# Tuning a nanobody against a cupin barrel

The target is a Cupin 2 conserved barrel domain-containing protein from Chloroflexota.

Target sequence: MPKIEYSTRLAYPPTDTRRIDPVESSPDNYKVLLENEHVRMLEMIVPAGGSDNKHSHPDETVYFITGGKTSIVDENGDTMEAELPGGATKWHPAWTHQVTNTGDTEIRAFIVDSKK

Starting nanobody, numbered sequentially like the target: DVQLVESGGGLVQAGGSLRVSCAASGRTDSINHMGWFRQAPGKEREFVAAIRLDWDFKYYADSVKGRFTISRDSAKNTVYLQMNSLKPEDTAVYYCAADVNRYRVSGRNPENYDYWGQGTQVTVSS

Folding the sequences together gives this model.
Amino acid sequence: MPKIEYSTRLAYPPTDTRRIDPVESSPDNYKVLLENEHVRMLEMIVPAGGSDNKHSHPDETVYFITGGKTSIVDENGDTMEAELPGGATKWHPAWTHQVTNTGDTEIRAFIVDSKK
Amino acid sequence: DVQLVESGGGLVQAGGSLRVSCAASGRTDSINHMGWFRQAPGKEREFVAAIRLDWDFKYYADSVKGRFTISRDSAKNTVYLQMNSLKPEDTAVYYCAADVNRYRVSGRNPENYDYWGQGTQVTVSS
């Protein structure tokens, strides 16, 4: 299936049977701060040189408490690099990825996963 | 529409460095990716590097990783490709491209790019 048609549609259902829960796949990196019928808020921590495991988010908003350098592998094996500062606030449509912290400082973020 | 103008090409000795630039104008607020592709005589156009502007995600071809760095100046709507440790096989016309698709598409695929510059020649002599 093309990535665009399956994973980026705004009407994409809130429950995806192929979803990989970050708290289950990467319990050392993600913990739930709040969850209700509208949102799930997570804290993400990736130590310097560390990685999480492959996981999925629905449409997500991310606030970086501390930033850093990352290497990200998406569900198709495409790799990309990013460096974002603390205070950066970003939105991303639903996706599945794996994150490696390629910097020398801890990356910590709040993530709000949309359930709708 | 988006217009793209490359600059900075030239002749450089192997092992040298060169920086090429791509200035975007027009409807630049719609751009999702900006990328660099290259084409040597008799070869297919190939991906070099791209940046997805929302998150500053950077993509590199394996052949240029560690030698080339893509960057941007958002105030000037300009993307740069810093090319270090140049080799004769880097000789090509370098094209800037822009993609206005807001969905998750690969920055590596030339078919996803809607606008193209006219190219700038980079020649690396041995």
């Amino acid at each position: 299936m093309p990535k665009i048609e399956y994973s980026t549609r705004l009407a994409y259902p809130p429950t995806d049977t192929r979803r990989i829960d970050p708290v289950e796949s990467s319990p050392d990196n993600y913990k739930v701060l709040l969850e209700n019928e509208h949102v799930r808020m997570l804290e993400m921590i990736v130590p310097a040189g560390g990685s999480d495991n492959k996981h999925s988010h629905p449409d997500e908003t991310v606030y970086f408490i501390t930033g850093g350098k990352t290497s990200i592998v998406d569900e198709n094996g495409d790799t990309m690099e990013a460096e974002l500062p603390g205070g950066a606030t970003k939105w991303h449509p639903a996706w599945t990825h794996q994150v490696t912290n390629t910097g020398d400082t801890e990356i910590r973020a709040f993530i709000v996963d949309s359930k709708k | 529409d988006v217009q793209l103008v490359e600059s900075g090409g030239g002749l450089v000795q192997a092992g040298g460095s060169l920086r090429v630039s791509c200035a975007a104008s027009g409807r630049t607020d719609s751009i999702n990716h900006m990328g660099w592709f290259r084409q040597a005589p008799g070869k297919e156009r190939e991906f070099v590097a791209a940046i997805r502007l929302d998150w500053d995600f950077k993509y590199y071809a394996d052949s240029v990783k560690g030698r080339f760095t893509i960057s941007r100046d958002s105030a000037k709507n300009t993307v740069y490709l810093q090319m270090n440790s140049l080799k004769p096989e880097d000789t090509a016309v370098y094209y800037c491209a822009a993609d206005v698709n807001r969905y998750r598409v690969s920055g590596r695929n030339p078919e996803n790019y809607d606008y193209w510059g006219q190219g700038t020649q980079v020649t690396v002599s041995s």

All structures and binding effects here are computed, not measured.

## 1. Lys58Leu + Val105Ile + Asn109Arg

The starting nanobody is our first parent. Its Lys58, in CDR2, pairs backbone to backbone with target Glu81, while Val105 and Asn109, in CDR3, make no lasting contact. Are these replacements a good idea or a bad one?

Result: Neither, really. Predicted binding holds steady, and the parent stays.

Leu58 keeps the backbone hydrogen bond, which needs no particular side chain. Ile105 settles against target His92 and Trp95, and Arg109 finds no stable partner.

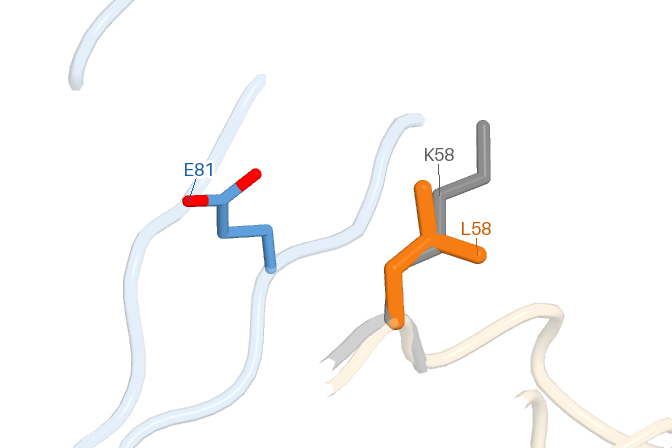
Lys58Leu beside target Glu81, with the old side chain gray, the new one orange and the target blue. Throughout, dashed lines are the polar contacts of just the one model drawn; some don't hold up in repeat predictions, and the text doesn't count them.

## 2. Asp56Gly + Val105Ile

The parent's Asp56, in CDR2, only grazes target Glu81 and Ala82, and Val105 has no regular partner. What is the expected affinity change?

Result: A decrease.

Ile105 again meets target His92 and Trp95, but the nanobody shifts. Glycine may make CDR2 too flexible, though it is not tested alone.

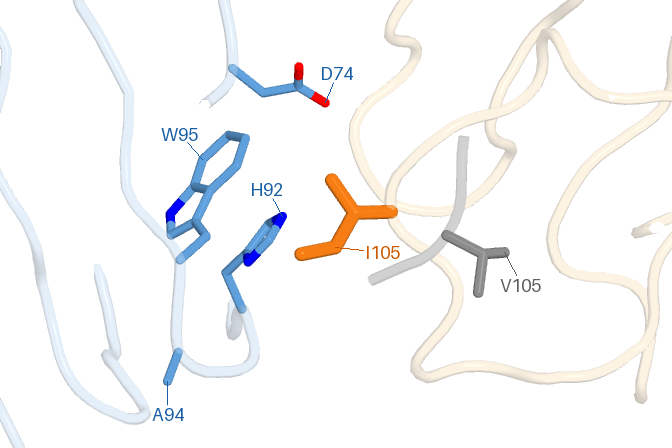
Val105Ile near target His92 and Trp95, with the parent overlaid on the new pose.

## 3. Lys58Leu + Asn109Arg + Pro110Leu

Lys58 bonds to the backbone of target Glu81, while CDR3's Asn109 and Pro110 hold nothing on the target. Does this mutant weaken or strengthen the grip?

Result: It strengthens the predicted grip and becomes the parent.

The pose moves, and Arg109 takes over from binder Arg108 in a salt bridge to target Asp78. Binder Val105 now rests against target His92 and Trp95. Leu110 makes no steady contact but may reshape the loop, although no replacement can be credited alone.

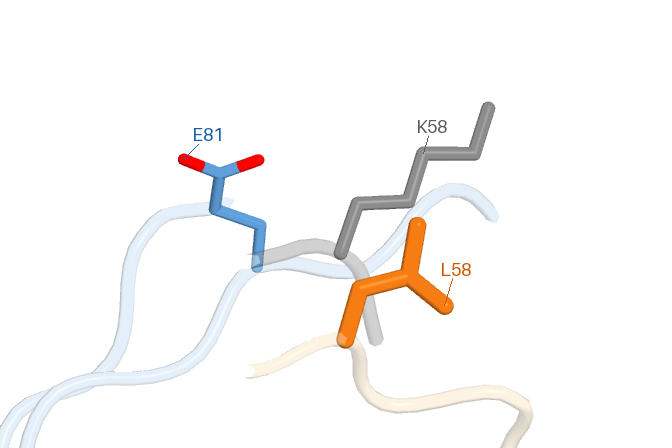
Lys58Leu next to target Glu81.

## 4. Arg52Ile + Arg109Tyr

Arg52, in CDR2, brushes target His92 and Pro93, and Arg109 pairs with target Asp78. Does the binder become less sticky?

Result: Yes, it is predicted to be far less sticky.

Ile52 loses touch with the target, and uncharged Tyr109 only skims target Asp78. Binder Arg108 resumes its salt bridge, but another, from framework Lys65 to target Glu81, disappears. Removing positive charge may be costly on this acidic surface.

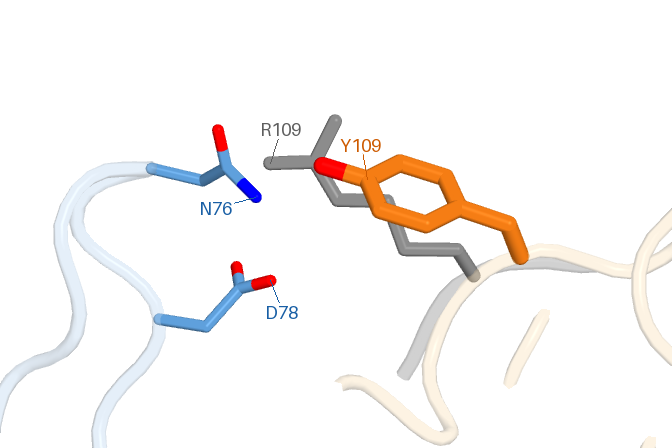
Arg109Tyr near target Asn76 and Asp78.

## 5. Arg102Leu + Arg104Val + Val105Tyr

In CDR3, Arg102 grazes target Trp91 and Pro93, Arg104 has no steady partner, and Val105 lies against target His92 and Trp95. Is this mutant better than the parent, worse or the same?

Result: Worse, by prediction.

Leu102 leans on target Trp91, and Tyr105 extends to target Asp74 and Glu75, hydrogen-bonding to the latter. Losing the arginines or accommodating tyrosine's bulk may outweigh these added contacts.

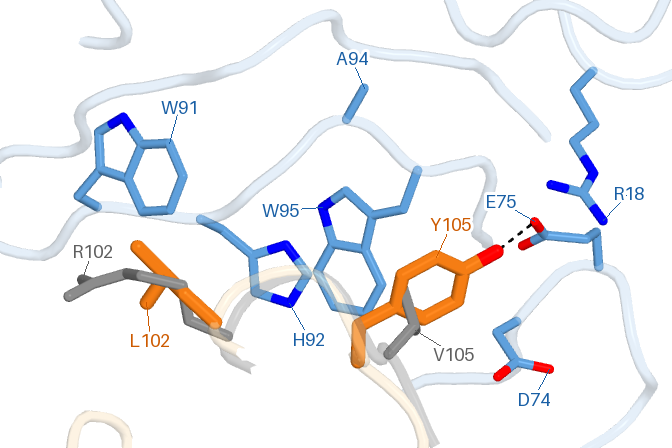
Val105Tyr and Arg102Leu among target Asp74, Glu75, Trp91, His92 and Trp95.

## 6. Phe57Tyr + Leu58Arg + Arg102Met

Phe57, in CDR2, nestles among target Ile72, Met80, Ala82 and Trp95. Leu58 bonds to target Glu81, and Arg102 skims target Trp91 and Pro93. Good idea or bad?

Result: Bad idea; predicted binding drops.

Tyr57 and Arg58 keep the old contacts and Met102 meets target Trp91, but the pose shifts and binder Lys65 loses its salt bridge. Tyrosine's hydroxyl may be unwelcome in such a greasy patch.

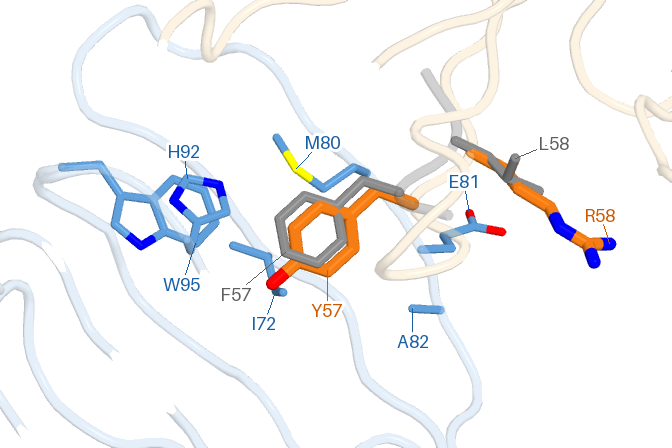
Phe57Tyr and Leu58Arg with target Ile72, Met80, Glu81, Ala82 and Trp95.

## 7. Arg52Met + Asn101Gln + Tyr103Trp

Tyr103, in CDR3, hydrogen-bonds to target Asp59 and touches target Tyr12, Pro13, Trp91 and Pro93. Arg52 brushes target His92 and Pro93, and Asn101 makes no lasting contact. What affinity change is expected?

Result: None to speak of, so the parent stays.

In a shifted pose, Trp103 retains only target Trp91 and Pro93, while Met52 and Gln101 have no steady partners. The contacts do not explain why these losses cost so little.

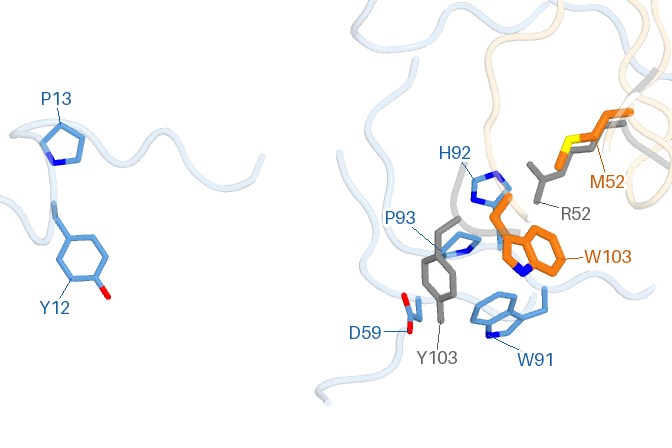
Tyr103Trp and Arg52Met near target Asp59, Trp91, His92 and Pro93.

## 8. Tyr59Leu + Asp114Ile

CDR2's Tyr59 rests on target Met80, while CDR3's Asp114 does not engage the target. Does the grip weaken or strengthen?

Result: Neither. The modelled grip is essentially unchanged, and the parent is kept.

Leu59 still covers target Met80, and Ile114 remains unengaged. This hydrophobic contact apparently does not require an aromatic ring.

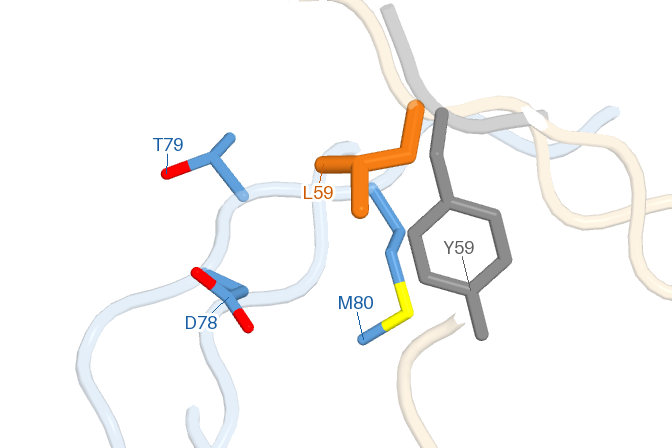
Tyr59Leu beside target Asp78, Thr79 and Met80.

## 9. Leu58Asn + Ser106Lys

Leu58 holds the backbone of target Glu81, and Ser106, in CDR3, hydrogen-bonds to target Asp78. Is this mutant less sticky?

Result: Yes, much less sticky in the prediction.

Asn58 keeps the backbone bond, and Lys106 forms salt bridges with target Asp74 and Asp78. Yet the pose moves, parting binder Lys65 from target Glu81 and binder Tyr103 from target Tyr12 and Pro93. Lysine may have a suitable charge but be too long here.

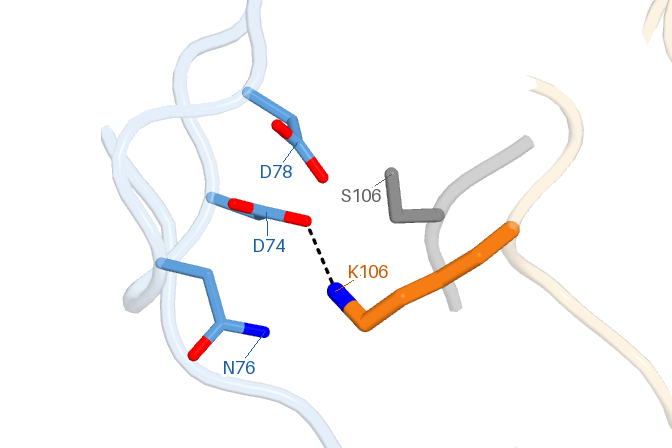
Ser106Lys with target Asp74, Asn76 and Asp78.

## 10. Asp56Gly + Leu58Lys + Val100Leu

Asp56 lightly touches target Glu81 and Ala82, Leu58 bonds to target Glu81, and CDR3's Val100 has no stable contact. Better than the parent, worse or the same?

Result: Predicted binding is far worse.

The replaced positions change their contacts little, but binder Lys65 loses its salt bridge. Both mutants carrying Gly56 fare poorly, hinting that Asp56 supports the shape of CDR2.

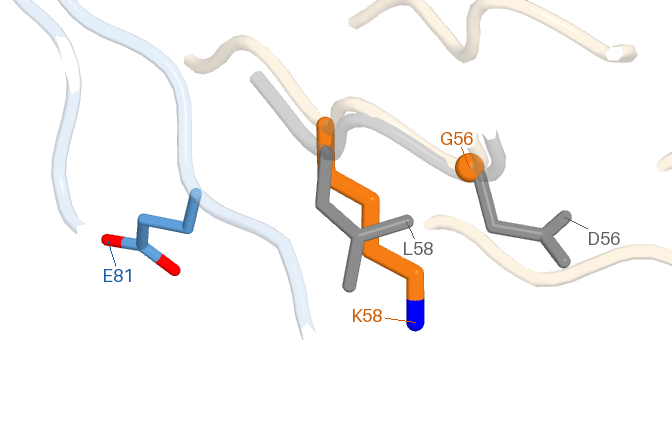
Leu58Lys and Asp56Gly near target Glu81.

## 11. Tyr59Val + Ser106Asn + Asp114Trp

Tyr59 covers target Met80, Ser106 bonds to target Asp78, and Asp114 has no target partner. Are these replacements a good idea?

Result: No, computed affinity falls.

Val59 still reaches target Met80 and Trp114 adds no contact, but Asn106 fails to keep serine's hydrogen bond. Binder Lys65 also lets go of target Glu81. Together with mutant 9, this suggests that position 106 suits a small side chain.

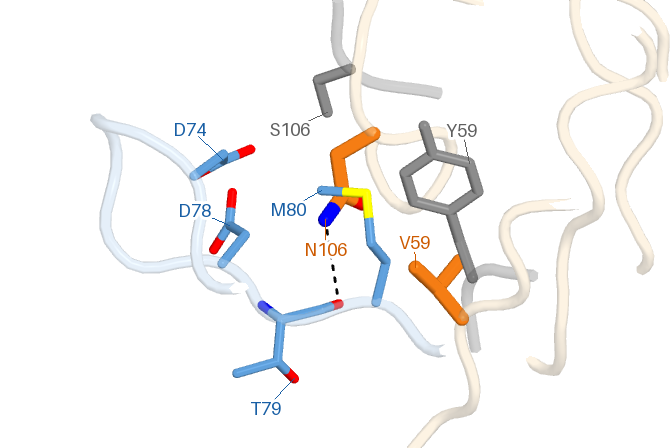
Ser106Asn and Tyr59Val beside target Asp74, Asp78, Thr79 and Met80.

## 12. Asn101Asp + Val105Ile

Within CDR3, Asn101 makes no lasting contact, and Val105 sits against target His92 and Trp95. How is affinity expected to change?

Result: It increases, and this mutant becomes the parent.

Ile105 keeps valine's partners and adds target Pro93, so its extra carbon plausibly improves the fit. However, Val105Ile brings no net gain in mutants 1 and 2. The surrounding loop may matter, as may Asp101, despite having no steady target contact.

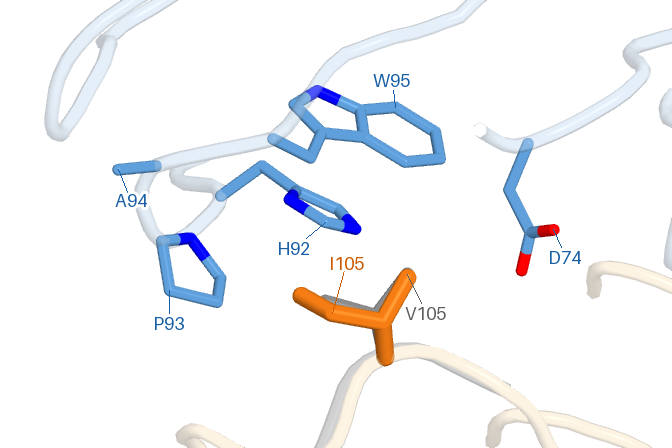
Val105Ile near target His92, Pro93 and Trp95, with the previous binder overlaid on the new pose.

## 13. Trp55Gln + Phe57Lys

CDR2's Trp55 lies among target Val62, Phe64, Leu84, Lys90, Trp91 and His92, and hydrogen-bonds to the backbone of that Trp91. Phe57 contacts target Ile72, Met80, Ala82, His92 and Trp95. Do these replacements tighten or loosen the grip?

Result: They greatly loosen the predicted grip.

The mutant cannot be placed reliably, so its contacts are unknown. Exchanging both rings for polar side chains probably removes the hydrophobic core of the interface.

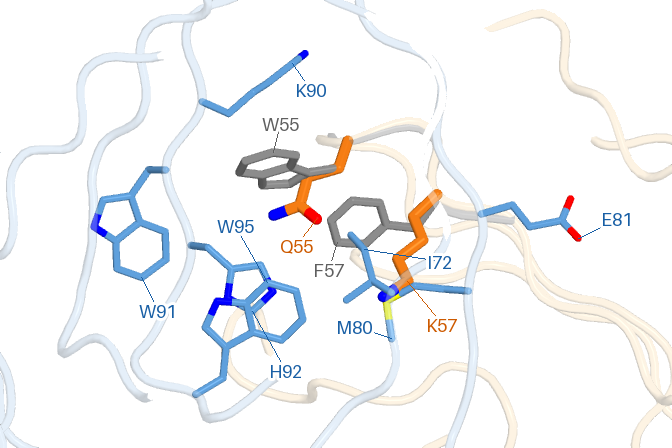
Phe57Lys and Trp55Gln laid onto the parent's pose, near target Ile72, Met80, Trp91, His92 and Trp95.

## 14. Asp101Asn + Ile105Val + Arg109Tyr

Asp101 has no regular partner, Ile105 touches target His92, Pro93 and Trp95, and Arg109 pairs with target Asp78. Is binding better, worse or the same?

Result: It is predicted to be worse.

Val105 gives up target Pro93. Tyr109 hydrogen-bonds to target Asp78, while binder Ser106 loses its hold there. This sequence is mutant 4 with Arg52 retained, and its milder drop against a better parent suggests that Arg52Ile is itself harmful.

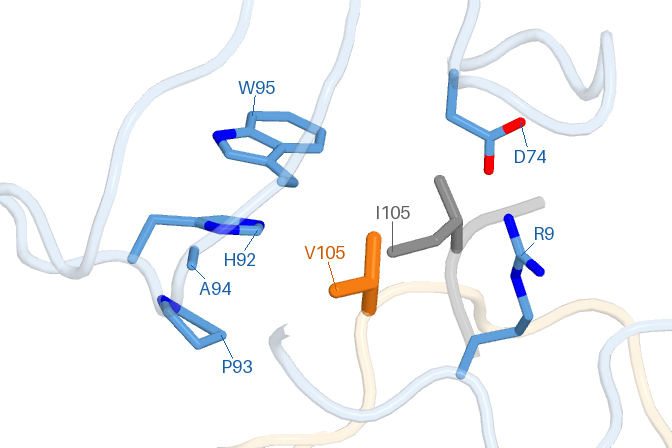
Ile105Val beside target His92, Pro93 and Trp95.

## 15. Arg52Leu + Leu58Arg

Arg52 skims target His92 and Pro93, and Leu58 pairs with the backbone of target Glu81. Does the binder lose stickiness?

Result: Yes, the predicted loss is large.

Leu52 just reaches target His92, and Arg58 keeps the backbone bond. Binder Lys65 loses its salt bridge, as in every mutant that replaces Leu58. Leucine may help position that bridge, though it is never changed alone.

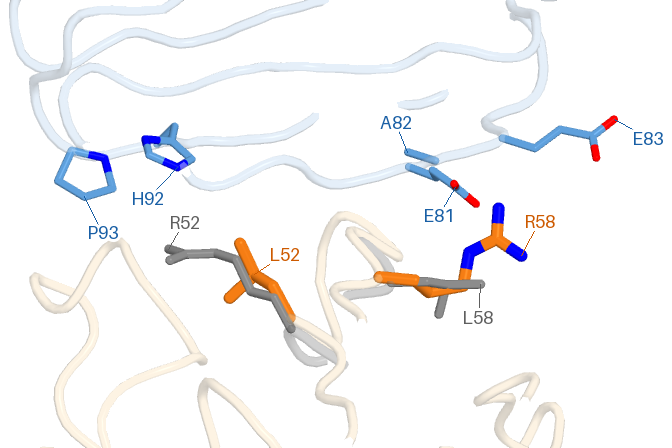
Leu58Arg and Arg52Leu near target Glu81, His92 and Pro93.

## What this target wants

The best design is mutant 12, which carries Lys58Leu + Asn101Asp + Val105Ile + Asn109Arg + Pro110Leu. Its interface is confidently modelled, and it is predicted to bind far better than the starting nanobody.

Final sequence: DVQLVESGGGLVQAGGSLRVSCAASGRTDSINHMGWFRQAPGKEREFVAAIRLDWDFLYYADSVKGRFTISRDSAKNTVYLQMNSLKPEDTAVYYCAADVDRYRISGRRLENYDYWGQGTQVTVSS

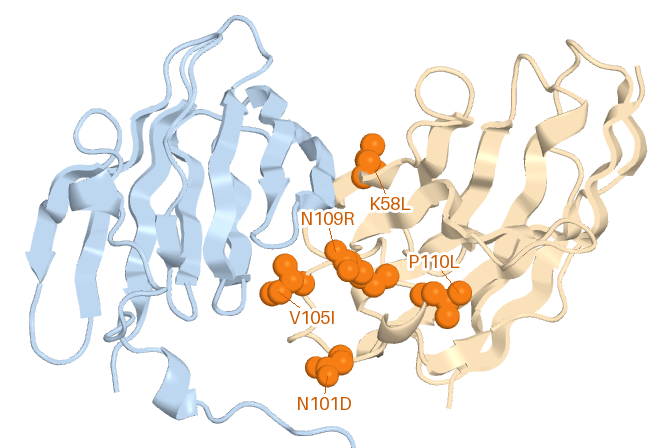
The final complex, with the target pale blue, the binder pale orange and the replaced side chains as orange spheres.

The predictions favor an aromatic core in CDR2, with Trp55 and Phe57 lying on the target's hydrophobic strands. Beside them, position 58 pairs with the backbone of target Glu81 and appears to do best as leucine, while tyrosine or leucine at 59 covers target Met80.

In CDR3, they favor an aromatic residue at 103 against target Trp91 and Pro93, and a medium-sized hydrophobic one at 105 against target His92, Pro93 and Trp95. At the acidic edge, small Ser106 and positive Arg109 hold target Asp78, while framework Lys65 pairs with target Glu81.

The predictions argue against polar replacements at 55 and 57, glycine at 56, larger residues at 106, and isoleucine or leucine at 52, where methionine seems tolerated. Each of these lessons is inferred from replacements made in combination.